Scientist: A phenylalanine stands out at this site on Bacillus carbon monoxide dehydrogenase, in a helix rich in nonpolar side chains.

The target sequence is MAKGTNLMELQVPLDHTWNFISDINNWAPLITGYVAHKIIDDRHSTWRLHGDLGVVKRYINLNVKITEWQEHDKISFTIASPTNKLVGSGFFHAKAIDSSKTRITSELELKATGKGAFIFNGAMKPFVPKMTRRLTEAIANNLVGNYR

The starting 73-residue minibinder is DESEREFNREARAFARAFLRYAAEYLRRERRRRRRRGDGDDGDDDDDDDDDDVLDRTAIRMFREIINDLFLDD

Predicted starting complex, target first:
């Protein structure tokens, strides 16, 4: 199991921050490897990514389900590969520090099962935290750039 | 951009870690087989030719695991 947590403080009010994060279309293209996503309904989406790991290049399909939605507060979700052998969960949490500042906390956790999963999970441990940070930073930079 | 270059560096690091762990596993299996099979010992030199075979096997393992995790129709 591999887990990443990231926290950032932004000079952007909560309402603006939430409006950006709560619309998947605003930040989906910021995910590295992004190819496409399809919104099925208000809780379900499918995603297609391209993973370039050097010796292996692969299109990756993921099913995402929103499991908790607290307006101006928190979005929780689960992720699964089509075989369900890679699964995960995470959240985005936004909290006003004051009228002009927002704290974003994000978390992503992934786990592989099946043959060879031990090796894969070991390699993922340092990777998932870095992925989580990179996505959070990309979201933050877009939020700050757009607010002015 | 700079963010994309950093991600590619991390993705390659992930792949190298996987391949290293897989190769170490395969070396451990090879040493167990050799001890069981003929008692070749007293020498802990690595065989570099065998390492090339192990590296190719580790890459095949990586592809098979990726396919098993992410296979779609």

Colleague: That is the target's Phe120, and the binder meets its neighborhood with two helices and a short tail. All structures and effects here come from computed predictions, not measurements.

Scientist: The first step changes the binder's Glu10 to Lys and Tyr21 to Phe. What happens?

Colleague: The design ranks lower, and the model cannot place it reliably. In the first helix, Glu10 forms a salt bridge with the target's Lys130, while Tyr21 rests on the target's Gly122 and Ala123. Charge repulsion is plausible, but either substitution could be responsible.

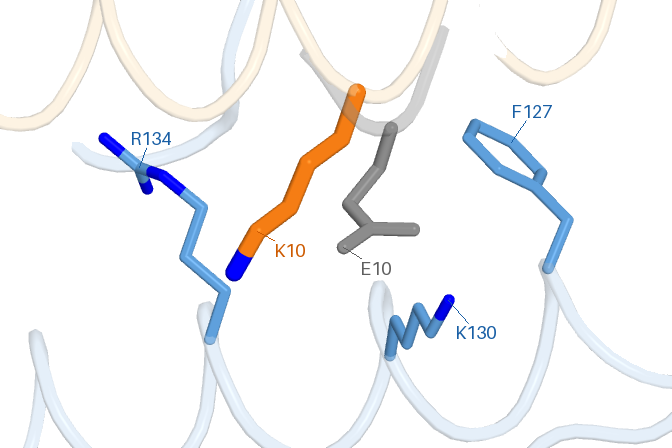
Glu10 to Lys near the target's Phe127, Lys130 and Arg134, with the old side chain gray, the new one orange and target residues blue. In every panel, a dashed line is a polar contact in that particular model; the description keeps to bonds found in a majority of the models.

Scientist: What about Asp72 to Glu, in the tail?

Colleague: Predicted affinity is about unchanged. A hydrogen bond to the target's Asn61 gives way to a glancing contact with its Arg58, so that bond seems dispensable.

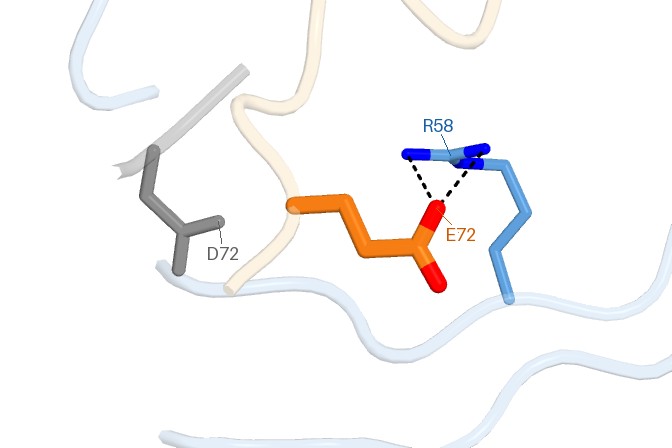
Asp72 to Glu near the target's Arg58, with the old binder overlaid on the new pose.

Scientist: And Phe7 to Trp with Phe18 to Arg?

Colleague: The binder is far less likely to bind, by the model, and its placement is uncertain. Both sit in the first helix, Phe7 against the target's Thr32 and Phe18 against its Ile119 and Phe120. A charge probably suits that greasy patch poorly, though the bulkier Trp7 may also matter.

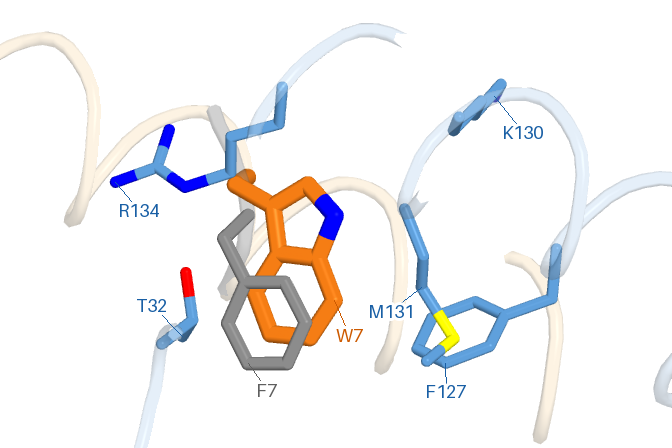
Phe7 to Trp near the target's Thr32, Phe127 and Arg134.

Scientist: Suppose it is Phe7 to Gln and Phe18 to Trp instead?

Colleague: The design ranks far lower, again without a dependable pose. Trp18 stays aromatic but may be too large for the patch, while Gln7 puts a polar group where a ring was. Their effects cannot be separated.

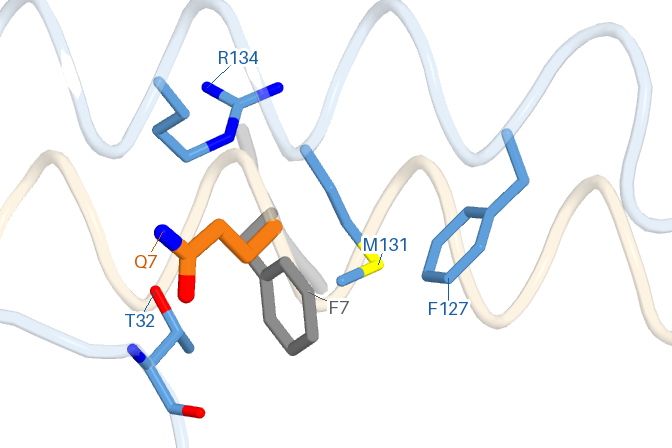
Phe7 to Gln, overlaid on the earlier pose, near the target's Thr32, Phe127 and Arg134.

Scientist: How does Phe62 to Ile fare, in the second helix?

Colleague: The modelled interaction gets stronger, making this the best design so far. Phe62 spans the target's Leu53, Val55 and Val56, whereas Ile62 meets only Val56. The binder's Met61 gains the target's Ile119, but Ile65 and Ile66 leave its Phe120. The contacts alone don't explain the gain; perhaps a smaller side chain lets the helix settle better.

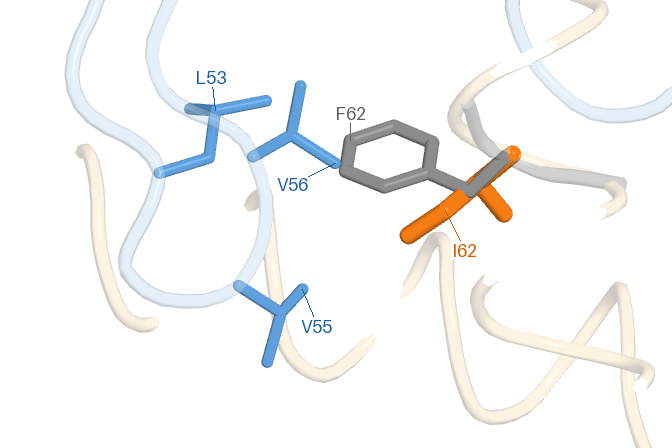
Phe62 to Ile beside the target's Leu53, Val55 and Val56.

Scientist: From there, Ile62 to Phe with Phe70 to Leu?

Colleague: Predicted affinity decreases. Phe62 regains its former partners. At the second helix's end, Phe70 touches the target's Ile60, Ser81 and Leu86, and Leu70 keeps only Ile60. That thinner packing may hurt, but undoing the previous gain could account for the drop too.

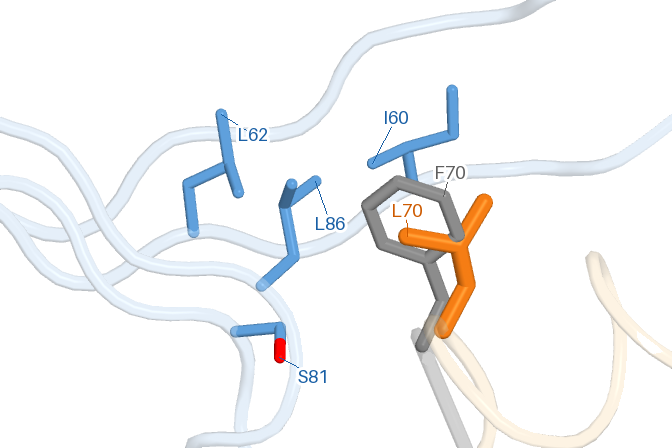
Phe70 to Leu beside the target's Ile60, Ser81 and Leu86.

Scientist: Next, Ser3 to Trp and Asn67 to Asp?

Colleague: The ranking holds about level. Near the binder's start, Trp3 loses serine's hydrogen bonds to the target's Arg134 and finds no lasting partner. In the second helix, Asp67 turns a hydrogen bond with the target's Arg58 into a salt bridge. The effects may cancel, or both may be small.

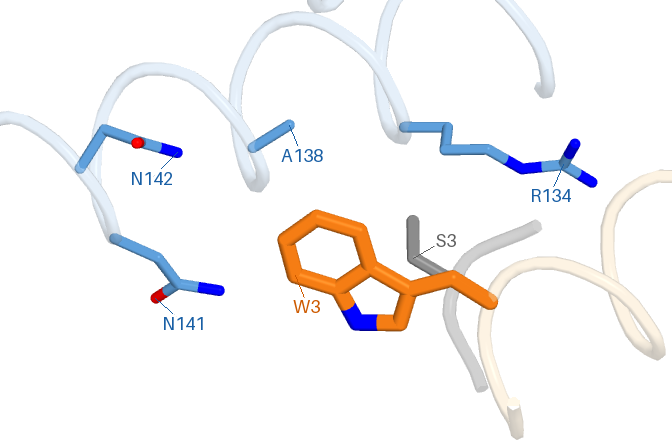
Ser3 to Trp near the target's Arg134, Ala138 and Asn141.

Scientist: What does Tyr25 to Val do?

Colleague: It is predicted to diminish binding. Tyr25, in the first helix, lies on the target's Ile119, and valine touches both that and the target's Phe118. The added contact doesn't explain a loss, though valine's smaller surface and poorer fit to helices might.

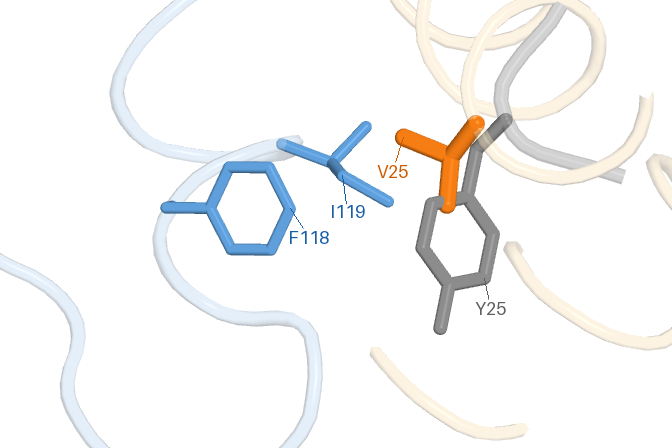
Tyr25 to Val beside the target's Phe118 and Ile119.

Scientist: And Ala17 to Ser with Leu69 to Val?

Colleague: The modelled interaction stays much the same. Residue 17, in the first helix, only grazes the target's Ala123 either way. In the second helix, Val69 keeps the target's Ala112 and a backbone hydrogen bond to its Ser81, and gains Leu86, but loses Thr83, Lys85 and Phe120. It looks like an even trade.

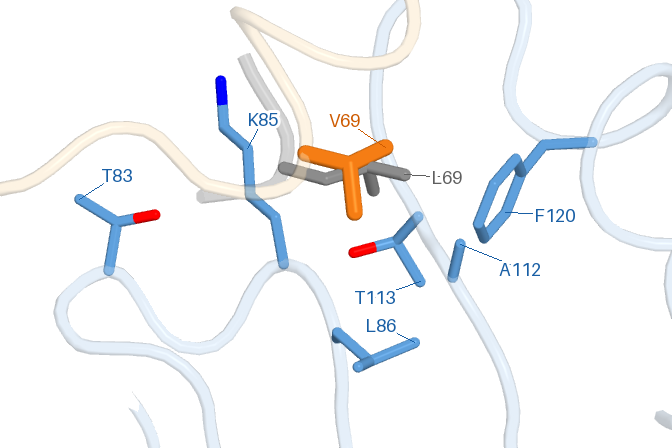
Leu69 to Val near the target's Lys85, Leu86, Ala112 and Phe120.

Scientist: How about Glu6 to Leu with Leu69 to Ile?

Colleague: Predicted affinity increases, and both substitutions join the best design so far. In the first helix, Leu6 gives up a salt bridge to the target's Arg133, while Glu10 gains one to its Arg134. Like valine, Ile69 reaches the target's Leu86, yet it also keeps Phe120. The binder's Phe70 gains packing and a backbone hydrogen bond with the target's Arg58. Isoleucine's branching and length may suit this pocket, although Leu6 could contribute.

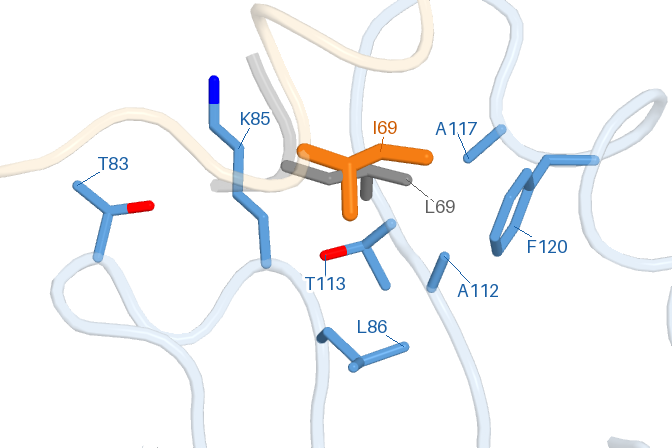
Leu69 to Ile near the target's Lys85, Leu86, Ala112 and Phe120.

Scientist: Then Ala13 to Met and Phe70 to Tyr?

Colleague: The modelled interaction gets much weaker. Ala13 has no lasting target contact, and Met13 just brushes the target's Lys130. Tyr70 keeps the target's Ile60 and Leu86 but loses its Arg58 and Phe120. I suspect the hydroxyl fits poorly among nonpolar neighbors, but it isn't isolated here.

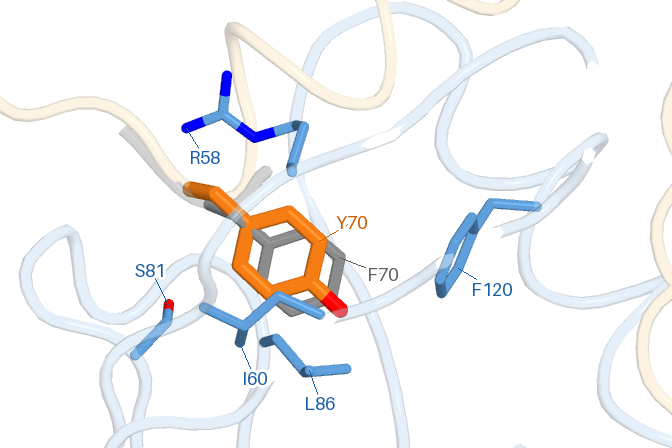
Phe70 to Tyr near the target's Arg58, Ile60, Leu86 and Phe120.

Scientist: What follows from Phe14 to Arg?

Colleague: Predicted affinity decreases sharply. From the first helix, Phe14 nestles among the target's Leu53, Phe120, Ala123, Met124 and Phe127. Arginine holds none of them, and the binder shifts position. This pocket apparently needs a nonpolar anchor, since burying a charge costs its favorable contact with water.

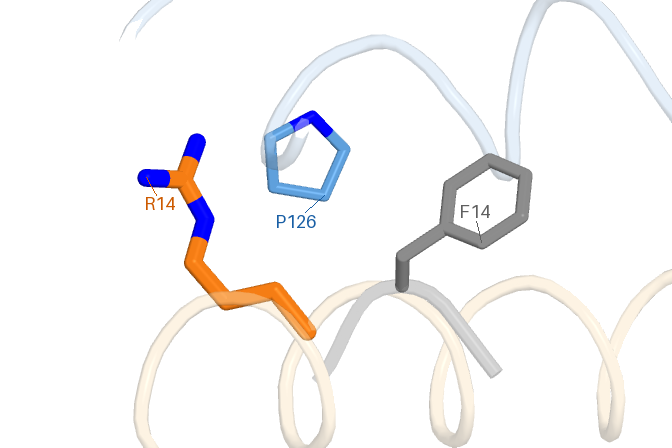
Phe14 to Arg near the target's Pro126, with the old binder overlaid on the new pose.

Scientist: And Ser3 to Val with Ile69 to Leu?

Colleague: The design is less likely to bind, by the model. Residue 3 has no regular partner in either form. Leu69 loses the target's Leu86, and the binder's Phe70 stops packing against the target's Arg58 and Phe120. That supports isoleucine at 69, without clearing Val3.

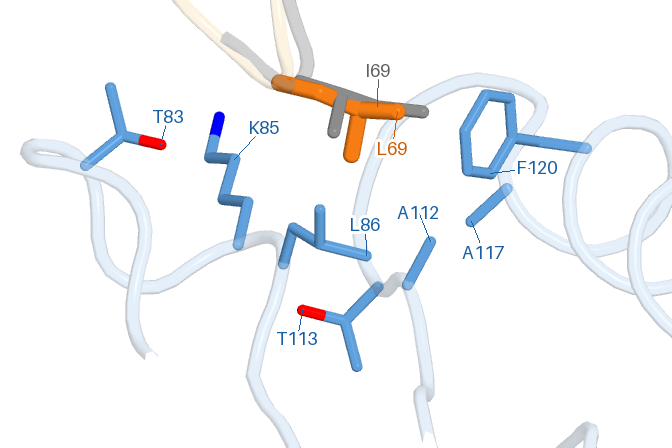
Ile69 to Leu near the target's Lys85, Leu86, Ala112 and Phe120.

Scientist: What about Phe7 to Ala and Ala17 to Arg?

Colleague: The pair is predicted to boost binding and is carried into the best design so far. Ala7 still meets the target's Thr32 and adds its Arg134, so the ring seems unnecessary. Arg17 reaches the target's Ala123 and Pro126, where alanine makes no sustained contact, and the binder's Glu10 regains the target's Phe127. At this rim, arginine can probably pack its long stem while its charge stays in water. Either substitution may drive the gain.

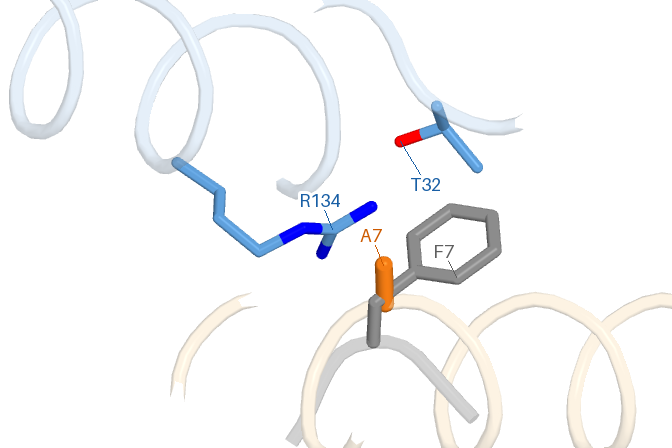
Phe7 to Ala beside the target's Thr32 and Arg134.

Scientist: Does Asn8 to Ser matter?

Colleague: Predicted affinity hardly moves. Neither side chain at this first-helix position engages the target consistently.

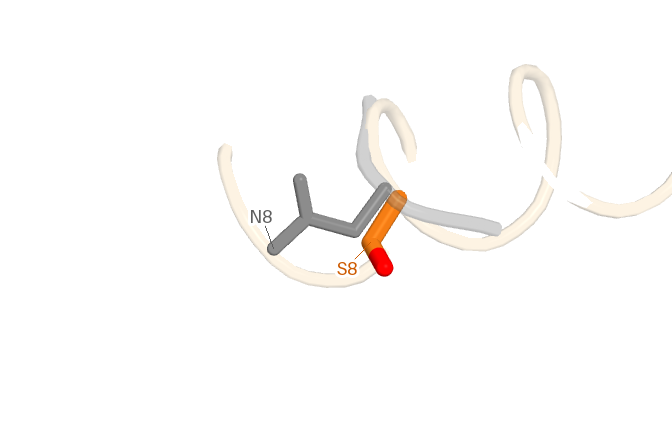
Asn8 to Ser, with no target residue close enough to be drawn.

Scientist: And Tyr21 to Leu?

Colleague: It ranks about the same. Leucine covers the target's Gly122 and Ala123 just as tyrosine does, so this shallow spot seems to need no ring.

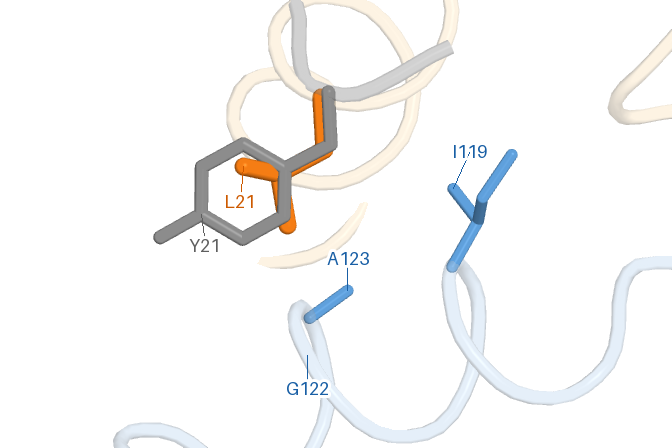
Tyr21 to Leu beside the target's Ile119, Gly122 and Ala123.

Scientist: What of Asn8 to Ser with Asp72 to Gly?

Colleague: The design is about as likely to bind, by the model. Ser8 still finds no partner, and Gly72 drops the hydrogen bond to the target's Asn61, only skimming its Thr83. Again that bond looks optional.

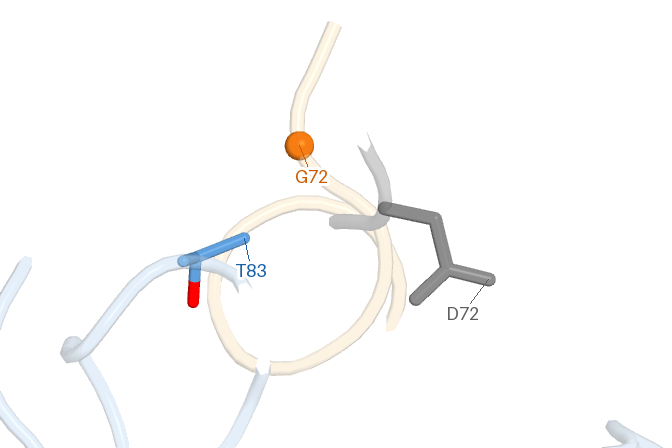
Asp72 to Gly near the target's Thr83, with the old binder overlaid on the new pose.

Scientist: And Leu71 to Met?

Colleague: The modelled interaction is essentially unchanged. This tail residue moves from the target's Thr83 to its Arg58, while the binder's Phe70 loses Arg58. The tail seems able to rearrange at little cost.

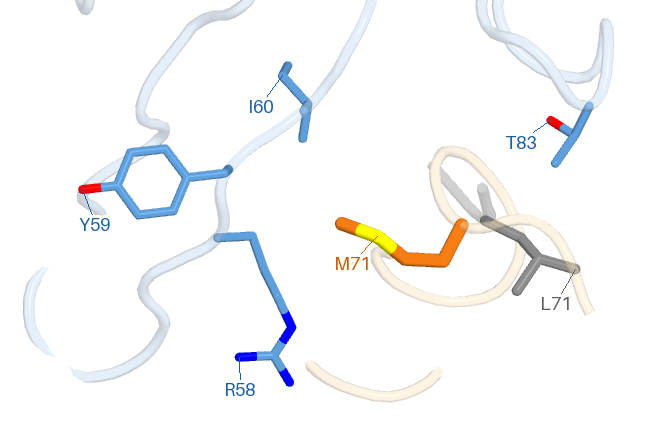
Leu71 to Met near the target's Arg58, Ile60 and Thr83.

Scientist: Which design comes out best overall?

Colleague: The one combining Glu6 to Leu, Phe7 to Ala, Ala17 to Arg, Phe62 to Ile and Leu69 to Ile. It ranks far higher than the start, with a confidently predicted interface.

Its sequence is DESERLANREARAFARRFLRYAAEYLRRERRRRRRRGDGDDGDDDDDDDDDDVLDRTAIRMIREIINDIFLDD

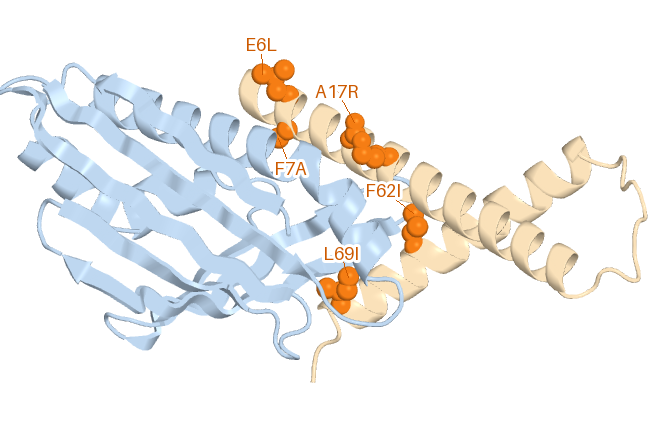
The final complex, with the target pale blue, the binder pale orange and side chains that differ from the start as orange spheres.

Scientist: So what does this target want from a binder?

Colleague: The predictions favor nonpolar packing around the target's Phe120. The binder's first helix supplies Phe14 as an anchor, with Phe18 and Tyr25 over the target's Ile119. The second supplies Ile62 against the target's Val56, and Ile69 and Phe70 against its Leu86 and Phe120. At the rim, they favor keeping the binder's Glu10 near the target's Lys130 and Arg134, and pairing a small residue 7 with a long Arg17. Binder positions 8, 21, 71 and 72 tolerate some variation.

They argue against arginine at binder position 14, valine at 25 and phenylalanine at 62. On evidence from paired substitutions only, they also disfavor lysine at 10, arginine or tryptophan at 18, and leucine or tyrosine at 70.